# Tuning an antibody against a putative adenylate kinase

The target was the putative adenylate kinase of Methanosarcina mazei: MLIGLTGTPGTGKTSVSKLLEKRRGWKVVYLNDLIKEEHLYSEVDEERDSVIADMELIRERLSGILEEEKGQHAEKAKVNGEEKENITIIESHLAHYITDIVIVLRAYPPELKKRLEKRGYSEEKINENAEAESIDLILAEAFEWCKKVFEVNTTGRTAEETLGDVEKIIDYILAGKENELQEYIPGSLDWIDSVP

The starting antibody Fv, numbered sequentially along each chain, was: VH: EVQLVQSGAEVKKPGASVKVSCKASGYTFTSYYIHWVRQAPGQGLEWIGWINAGNGNTKYSQKFKGRATLTADTSTSTAYLELSSLRSEDTAVYYCARGRYYRPLDYWGQGTLVTVSS VL: DIVMTQSPDSLAVSLGERATINCKSSQSVLYSDENKNYLAWYQQKPGQPPKLLIYWASTRESGVPDRFSGSGSGTDFTLTISSLQAEDVAVYYCQQYYSTPTFGQGTKVEIK

Structure prediction before any mutation:
């Protein structure tokens, strides 16, 4: 099962993903790193010091990773005599373009600014990301691309507290109980007034 | 088919209030914002405010703050604009329109002419 | 608020010729991480409500003819009608939706 963990930079995607790996042992693909390390891009954008991701190369590479995970999972299930769902997490602000199920992390834009300041982002980048968060940019894109979208507010919360919400969402999906996830239904946050 | 159907034209005296309705159909009302935009005769478009139909939150342009009130009734899928202390310069066609922040105003009501005359 | 300024205020173009409308924002409406400009174009024919033509600066809304195209980035944007038709006589508005929505003053397009 492939699940996207997405959100604006500063919402805690990486921290939560690392905790998921540690606590649950699920495979996490850090997509932005994978794109760069394996050259899954068609062009270099020299002005932005960035790359233009190649979605076909990315899908092909992820297909290979998922086949490898299936093989390892099947061998472990055979040895242990148990059958468990194989979970792979895609961590990226692009995850919602390549997954059918996505969890969108959200943060109150003034708090997002503070988090990004601590990470050493430029003032221009901080303001850009706070504005993107205030207009629901990533959430709106997730609605366009994904079959199932869940929203987790990280405002005023630790990575461990957010992890609890993310684990609950995934566990309920695995149990066929996603209709009980009313707390995580998207569209209840509105922060347009939070930035000048 | 997405539709926004507005109430009929109004004629008001200065100092009165007007309430314009906007009935939505063909989509999930609580998943979108309703924006209100007016157009005075021979003039351009002027944004009044929006309401989030899902939670009732509102935002107003500074010009209309204190005079405009936006509400939504989810049981009838209807949004309302109430504009108080009317002046002759409030004579305009008032539109409701559907939108989200990442998307522009994709469906518009037919407009409601409000005429304020002494 | 982000001020949107259009030019020209009116434009007369012969049938089948190119019409070009410019729109400038007082600050950038580009989200650089996704390379998306939060800029829309509307067409308003006489006696009708506005109709969405273009969003994200260059994406045509469903059902909009190919002769309409949007371009530009950051603060400078252009709507182009490659071959003006009689039914294209209208007022055209740009609008930013990066923050609190604001509209340009409009450009009236007429047949010359």
């Amino acid at each position: 099962m492939l699940i996207g963990l997405t959100g604006t930079p500063g919402t805690g995607k990486t921290s939560v993903s690392k905790l998921l790996e540690k606590r649950r042992g699920w495979k996490v693909v850090y997509l932005n790193d994978l794109i760069k390390e394996e050259h899954l891009y068609s062009e270099v954008d020299e002005e932005r010091d960035s790359v233009i991701a190649d979605m076909e190369l990315i899908r092909e590479r992820l297909s290979g990773i998922l086949e490898e995970e299936k093989g390892q999972h099947a061998e472990k299930a055979k040895v242990n005599g148990e059958e468990k769902e194989n979970i792979t997490i895609i961590e990226s602000h692009l995850a919602h373009y390549i997954t059918d199920i996505v969890i969108v992390l959200r943060a109150y834009p003034p708090e997002l600014k503070k988090r990004l300041e601590k990470r050493g982002y430029s003032e221009e980048k901080i303001n850009e990301n706070a504005e993107a968060e205030s207009i629901d940019l990533i959430l709106a894109e997730a609605f366009e691309w994904c079959k199932k979208v869940f929203e987790v507010n990280t405002t005023g919360r630790t990575a461990e507290e957010t992890l609890g919400d993310v684990e609950k969402i995934i566990d309920y999906i695995l149990a066929g109980k996603e209709n009980e996830l009313q707390e995580y239904i998207p569209g209840s946050l509105d922060w347009i007034d939070s930035v000048p | 088919e997405v539709q926004l159907v507005q109430s009929g034209a109004e004629v008001k005296k200065p100092g009165a209030s007007v309430k314009v309705s906007c009935k939505a159909s063909g989509y999930t009302f609580t998943s979108y914002y309703i924006h209100w935009v007016r157009q005075a005769p021979g003039q351009g478009l002027e944004w009044i405010g929006w309401i989030n139909a899902g939670n009732g939150n509102t935002k107003y342009s500074q010009k209309f703050k204190g005079r405009a009130t936006l509400t939504a009734d989810t049981s009838t899928s209807t949004a309302y604009l109430e504009l108080s202390s009317l002046r002759s310069e409030d004579t305009a066609v008032y539109y409701c329109a559907r939108g989200r922040y990442y998307r522009p105003l994709d469906y518009w009501g037919q407009g409601t002419l409000v005429t304020v005359s002494s | 608020d982000i001020v949107m300024t259009q030019s020209p205020d009116s434009l007369a173009v012969s049938l089948g010729e190119r019409a070009t409308i410019n729109c400038k924002s007082s600050q950038s409406v580009l989200y650089s991480d996704e390379n998306k400009n939060y800029l829309a174009w509307y067409q308003q024919k006489p006696g009708q409500p506005p109709k969405l033509l273009i969003y994200w600066a260059s994406t045509r809304e469903s059902g909009v003819p190919d002769r309409f195209s949007g371009s530009g980035s950051g603060t400078d944007f252009t709507l182009t009608i490659s071959s003006l038709q009689a039914e294209d006589v209208a007022v055209y508005y740009c609008q930013q939706y990066y923050s609190t929505p604001t509209f340009g003053q409009g450009t009236k397009v007429e047949i010359k």

All structures and binding outcomes here were computed, not measured.

1. Under light-chain T100L, predicted affinity stayed as poor as before. The CDR-L3 side chain became larger and more hydrophobic, but neither version docked convincingly, so the starting antibody remained the parent sequence.

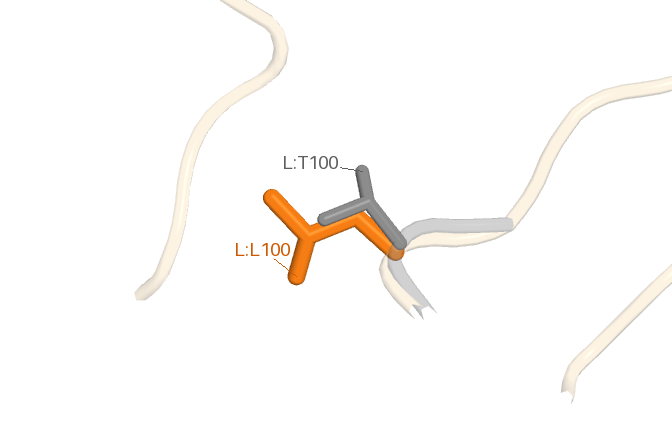
Light-chain T100L, with the old side chain gray and the new one orange; target residues, blue in other close-ups, are too distant to appear. Each close-up shows one of several predicted models, with close polar atoms joined by dashes; only those that persist from model to model count as bonds in the text.

2. The mutant with heavy-chain R100G and light-chain E34H was no different from the parent sequence in predicted binding. Removing a positive charge from CDR-H3 and a negative one from CDR-L1 produced no reliable complex, and neither mutation was kept.

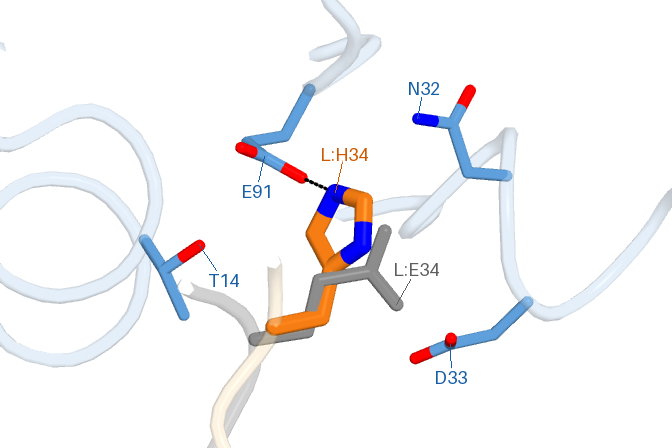
Light-chain E34H with target T14, N32, D33 and E91.

3. The computed outcome for heavy-chain N57R and R100S with light-chain E34H was a wash. Arginine left CDR-H3 and appeared in CDR-H2, yet the antibody's placement remained uncertain. The parent sequence stood.

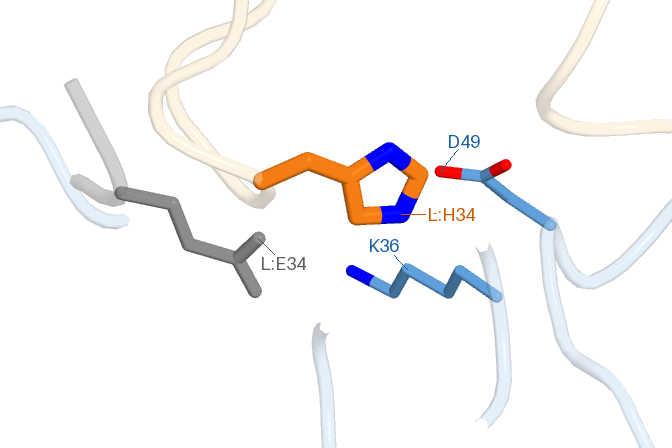
Light-chain E34H with target K36 and D49.

4. Under light-chain E34H alone, predicted affinity held at the same poor level. Exchanging this acid for histidine was not enough to settle the docking, and the mutant was set aside.

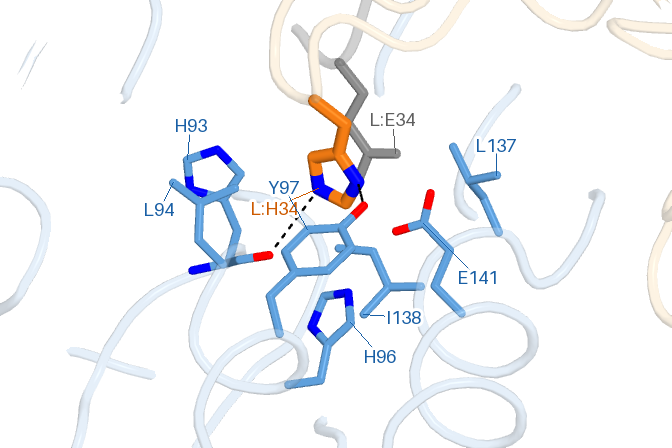
Light-chain E34H with target residues including H93, L94 and Y97.

5. The mutant combining heavy-chain Y33S, G99H and Y101R with light-chain E34H was predicted to bind far more strongly than the parent sequence, and replaced it. A well-defined interface appeared for the first time. Heavy-chain S33 in CDR-H1 hydrogen-bonded to target E144, while heavy-chain H99 in CDR-H3 bonded to target E144 and W145. Heavy-chain R101 lay against target Y97 and W145, formed a salt bridge with target D100, and bonded to the nearby backbone. Light-chain H34 nestled against target H93, L94 and Y97. Hydrogen-bond donors plausibly suited this patch of acids and carbonyls, though no single mutation could take the credit.

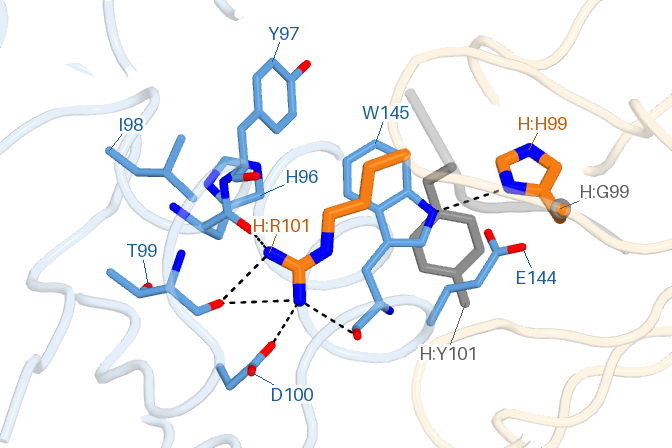
Heavy-chain Y101R and G99H with target residues including Y97, D100, E144 and W145.

6. Against the new parent sequence, the predicted outcome for heavy-chain R100G was a large loss. The arginine had made no lasting contact with the target, yet with glycine the antibody no longer docked reliably. Contacts did not explain this, and the mutant was rejected.

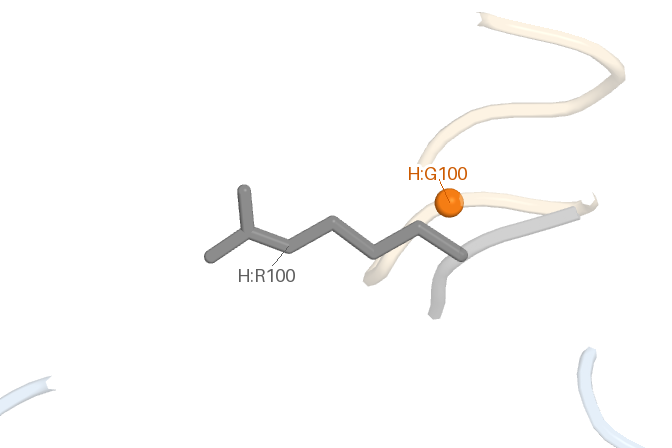
Heavy-chain R100G, with no target residue near enough to draw.

7. Under heavy-chain H35N, modelled affinity fell sharply. The CDR-H1 histidine had hydrogen-bonded to target E144, whereas asparagine made no stable contact, perhaps because it was too short. Heavy-chain S33 and N52 also lost their packing against that glutamate. Despite new hydrogen bonds elsewhere, the parent sequence stayed.

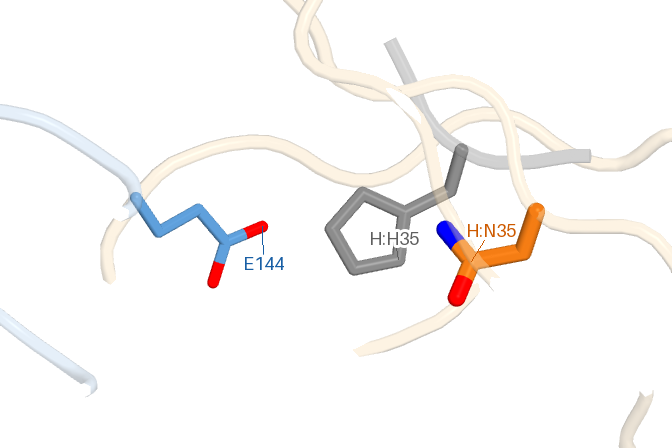
Heavy-chain H35N with target E144.

8. The mutant pairing heavy-chain R100G with light-chain D33S was predicted to bind about as well as the parent sequence, and was not kept. The CDR-L1 serine preserved the aspartate's hydrogen bonds to target H93 and N129, but lost the salt bridge to target K125 and the packing against target P9. Heavy-chain G100 only grazed target W145. The serine apparently made the glycine tolerable, although the contacts did not show how.

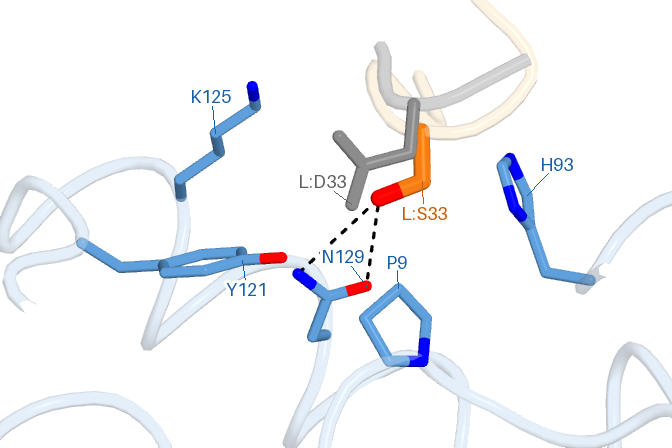
Light-chain D33S with target P9, H93, Y121, K125 and N129.

9. The computed outcome for heavy-chain S31D with light-chain D33S and P101R was a gain, and this mutant became the parent sequence. Heavy-chain S31 had merely brushed target K147, but aspartate formed a salt bridge with it. In CDR-L3, light-chain R101 paired with target E144, where proline had made no persistent contact. Light-chain S33 again gave up the bridge to target K125, and heavy-chain H99 lost its bond to target E144. The new charge pairs probably outweighed those losses, though neither was tested alone.

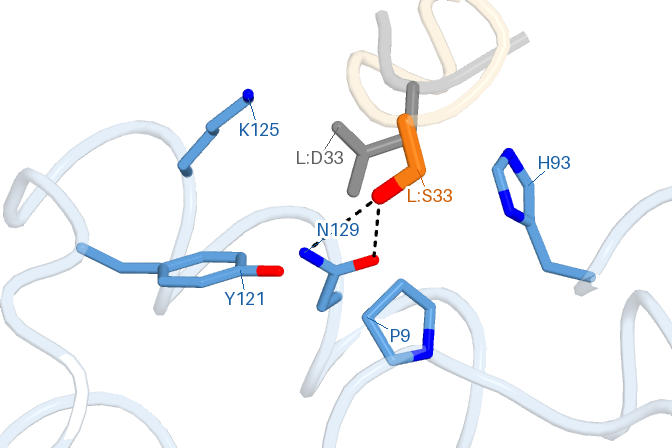
Light-chain D33S beside target residues including P9, H93, K125 and N129.

10. Under heavy-chain G54D and R100G, predicted affinity went up, and both were carried forward. Heavy-chain D54 in CDR-H2 rested against target K147, a contact glycine had lacked, although heavy-chain D31 lost its bridge to that lysine. Heavy-chain R100 had sat near target R59 in the parent sequence, so removing it may have eased repulsion. Heavy-chain S33 and H99 also gained hydrogen bonds to target W145. Any benefit from R100G depended on context, since alone it had been very costly in mutant 6.

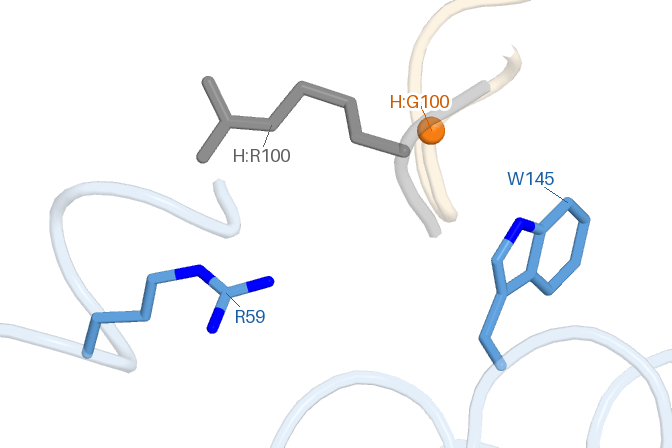
Heavy-chain R100G with target R59 and W145.

11. The mutant with heavy-chain D54G and R103T was essentially no different in predicted binding, so the parent sequence remained. Restoring glycine removed the packing against target K147, while heavy-chain position 103 in CDR-H3 had no lasting contact as either residue. This suggested that the aspartate's contact contributed little.

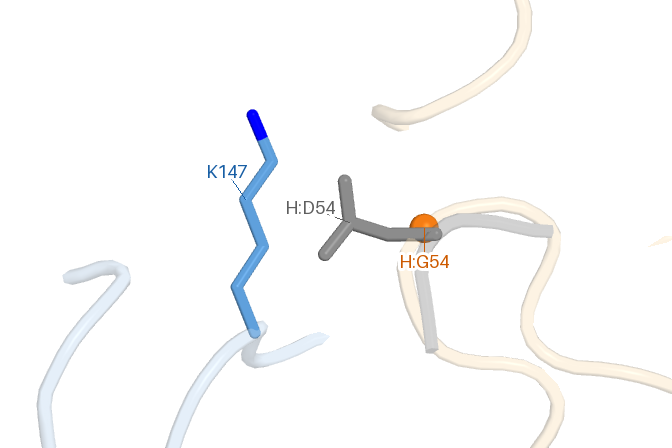
Heavy-chain D54G with target K147.

12. The modelled outcome for heavy-chain N57Y and R103T with light-chain T100L was a loss, and none was kept. In CDR-H2, tyrosine lay against target F143, P186 and G187 but gave up asparagine's hydrogen bond to the F143 backbone. The other mutated positions made no stable contact before or after, so the missing bond was a plausible cause, though it was not isolated.

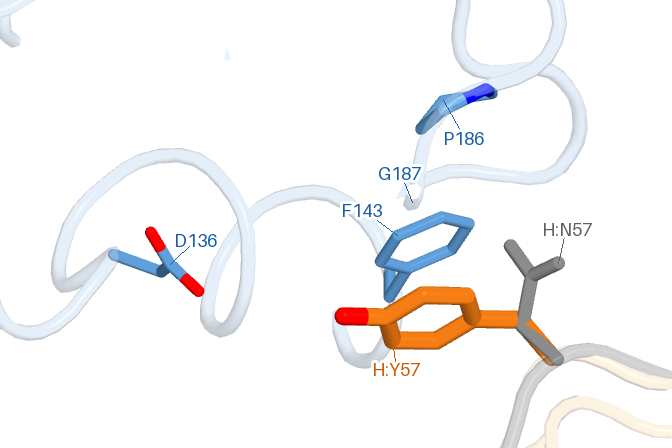
Heavy-chain N57Y with target D136, F143, P186 and G187.

13. Under light-chain S32K, expected affinity went down, and the parent sequence stayed. The serine had hydrogen-bonded to target E128 through both backbone and side chain. Lysine only leaned on that residue and formed a salt bridge with target E124, while neighbouring light-chain Y31 lost its packing against target E128. A flexible charge pair seemed a poor substitute for the serine's close fit.

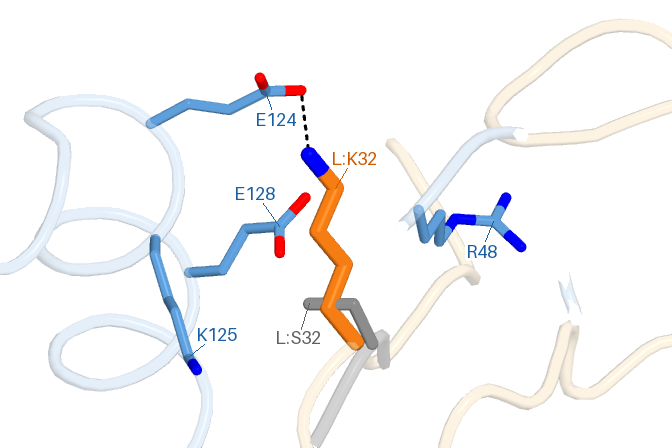
Light-chain S32K with target R48, E124, K125 and E128.

14. The mutant carrying heavy-chain D54G and R103T with light-chain N35D roughly matched the parent sequence in predicted binding, and was not adopted. Light-chain N35 had skimmed target D45, S50 and I52. Aspartate gained a hydrogen bond to target S50 but brought like charge near target D45. Contact with target K147 faded at heavy-chain position 54 as heavy-chain D31 regained its bridge, and heavy-chain T103 stayed unengaged. These trades may have cancelled out.

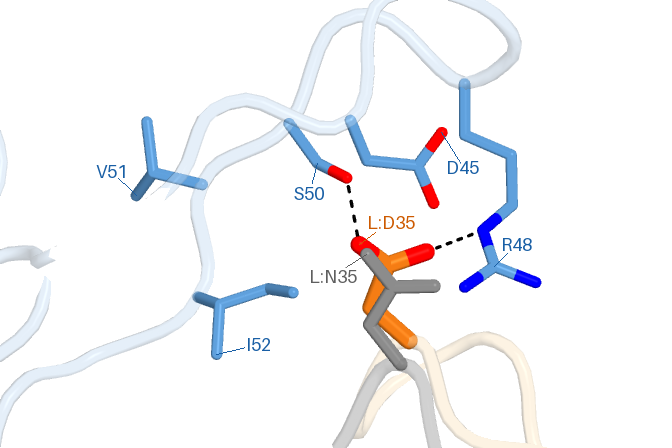
Light-chain N35D with target residues including D45, S50 and I52.

Mutant 10 was the best overall, with far stronger predicted binding than the start. It carried heavy-chain S31D, Y33S, G54D, G99H, R100G and Y101R, plus light-chain D33S, E34H and P101R.

Its sequence was: VH: EVQLVQSGAEVKKPGASVKVSCKASGYTFTDYSIHWVRQAPGQGLEWIGWINADNGNTKYSQKFKGRATLTADTSTSTAYLELSSLRSEDTAVYYCARHGRYRPLDYWGQGTLVTVSS VL: DIVMTQSPDSLAVSLGERATINCKSSQSVLYSSHNKNYLAWYQQKPGQPPKLLIYWASTRESGVPDRFSGSGSGTDFTLTISSLQAEDVAVYYCQQYYSTRTFGQGTKVEIK

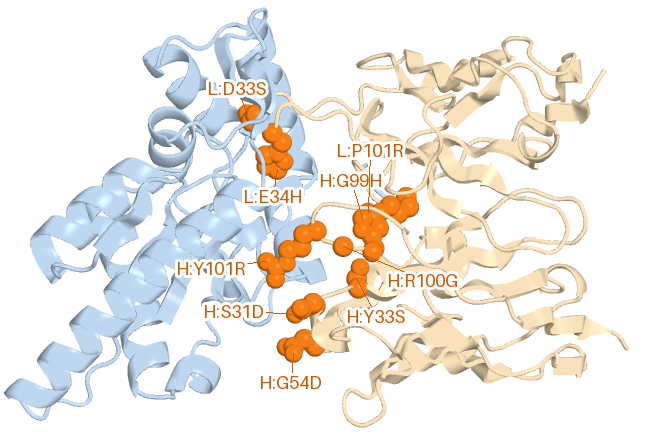
The final complex, with the target pale blue, the antibody pale orange and the mutated side chains as orange spheres.

The predictions favored surrounding target E144 with hydrogen-bond donors and positive charge: heavy-chain S33 and H35, and light-chain R101. Target Y97 and W145 suited the flat groups of heavy-chain H99, R101 and Y102, with the arginine also pairing with target D100. Heavy-chain W50 covered target F143, while heavy-chain asparagines 52, 55 and 57 bonded to the backbone nearby. On the light chain, the favored arrangement had serines at 32 and 33 beside target E128 and N129, histidine at 34 against target H93 and L94, and tyrosines at 31, 38 and 98 around target L137.

The predictions disfavored asparagine at heavy-chain 35, lysine at light-chain 32 and, less certainly, tyrosine at heavy-chain 57, all of which sacrificed hydrogen bonds. Glycine at heavy-chain 100 fared well only in designs that also had light-chain S33.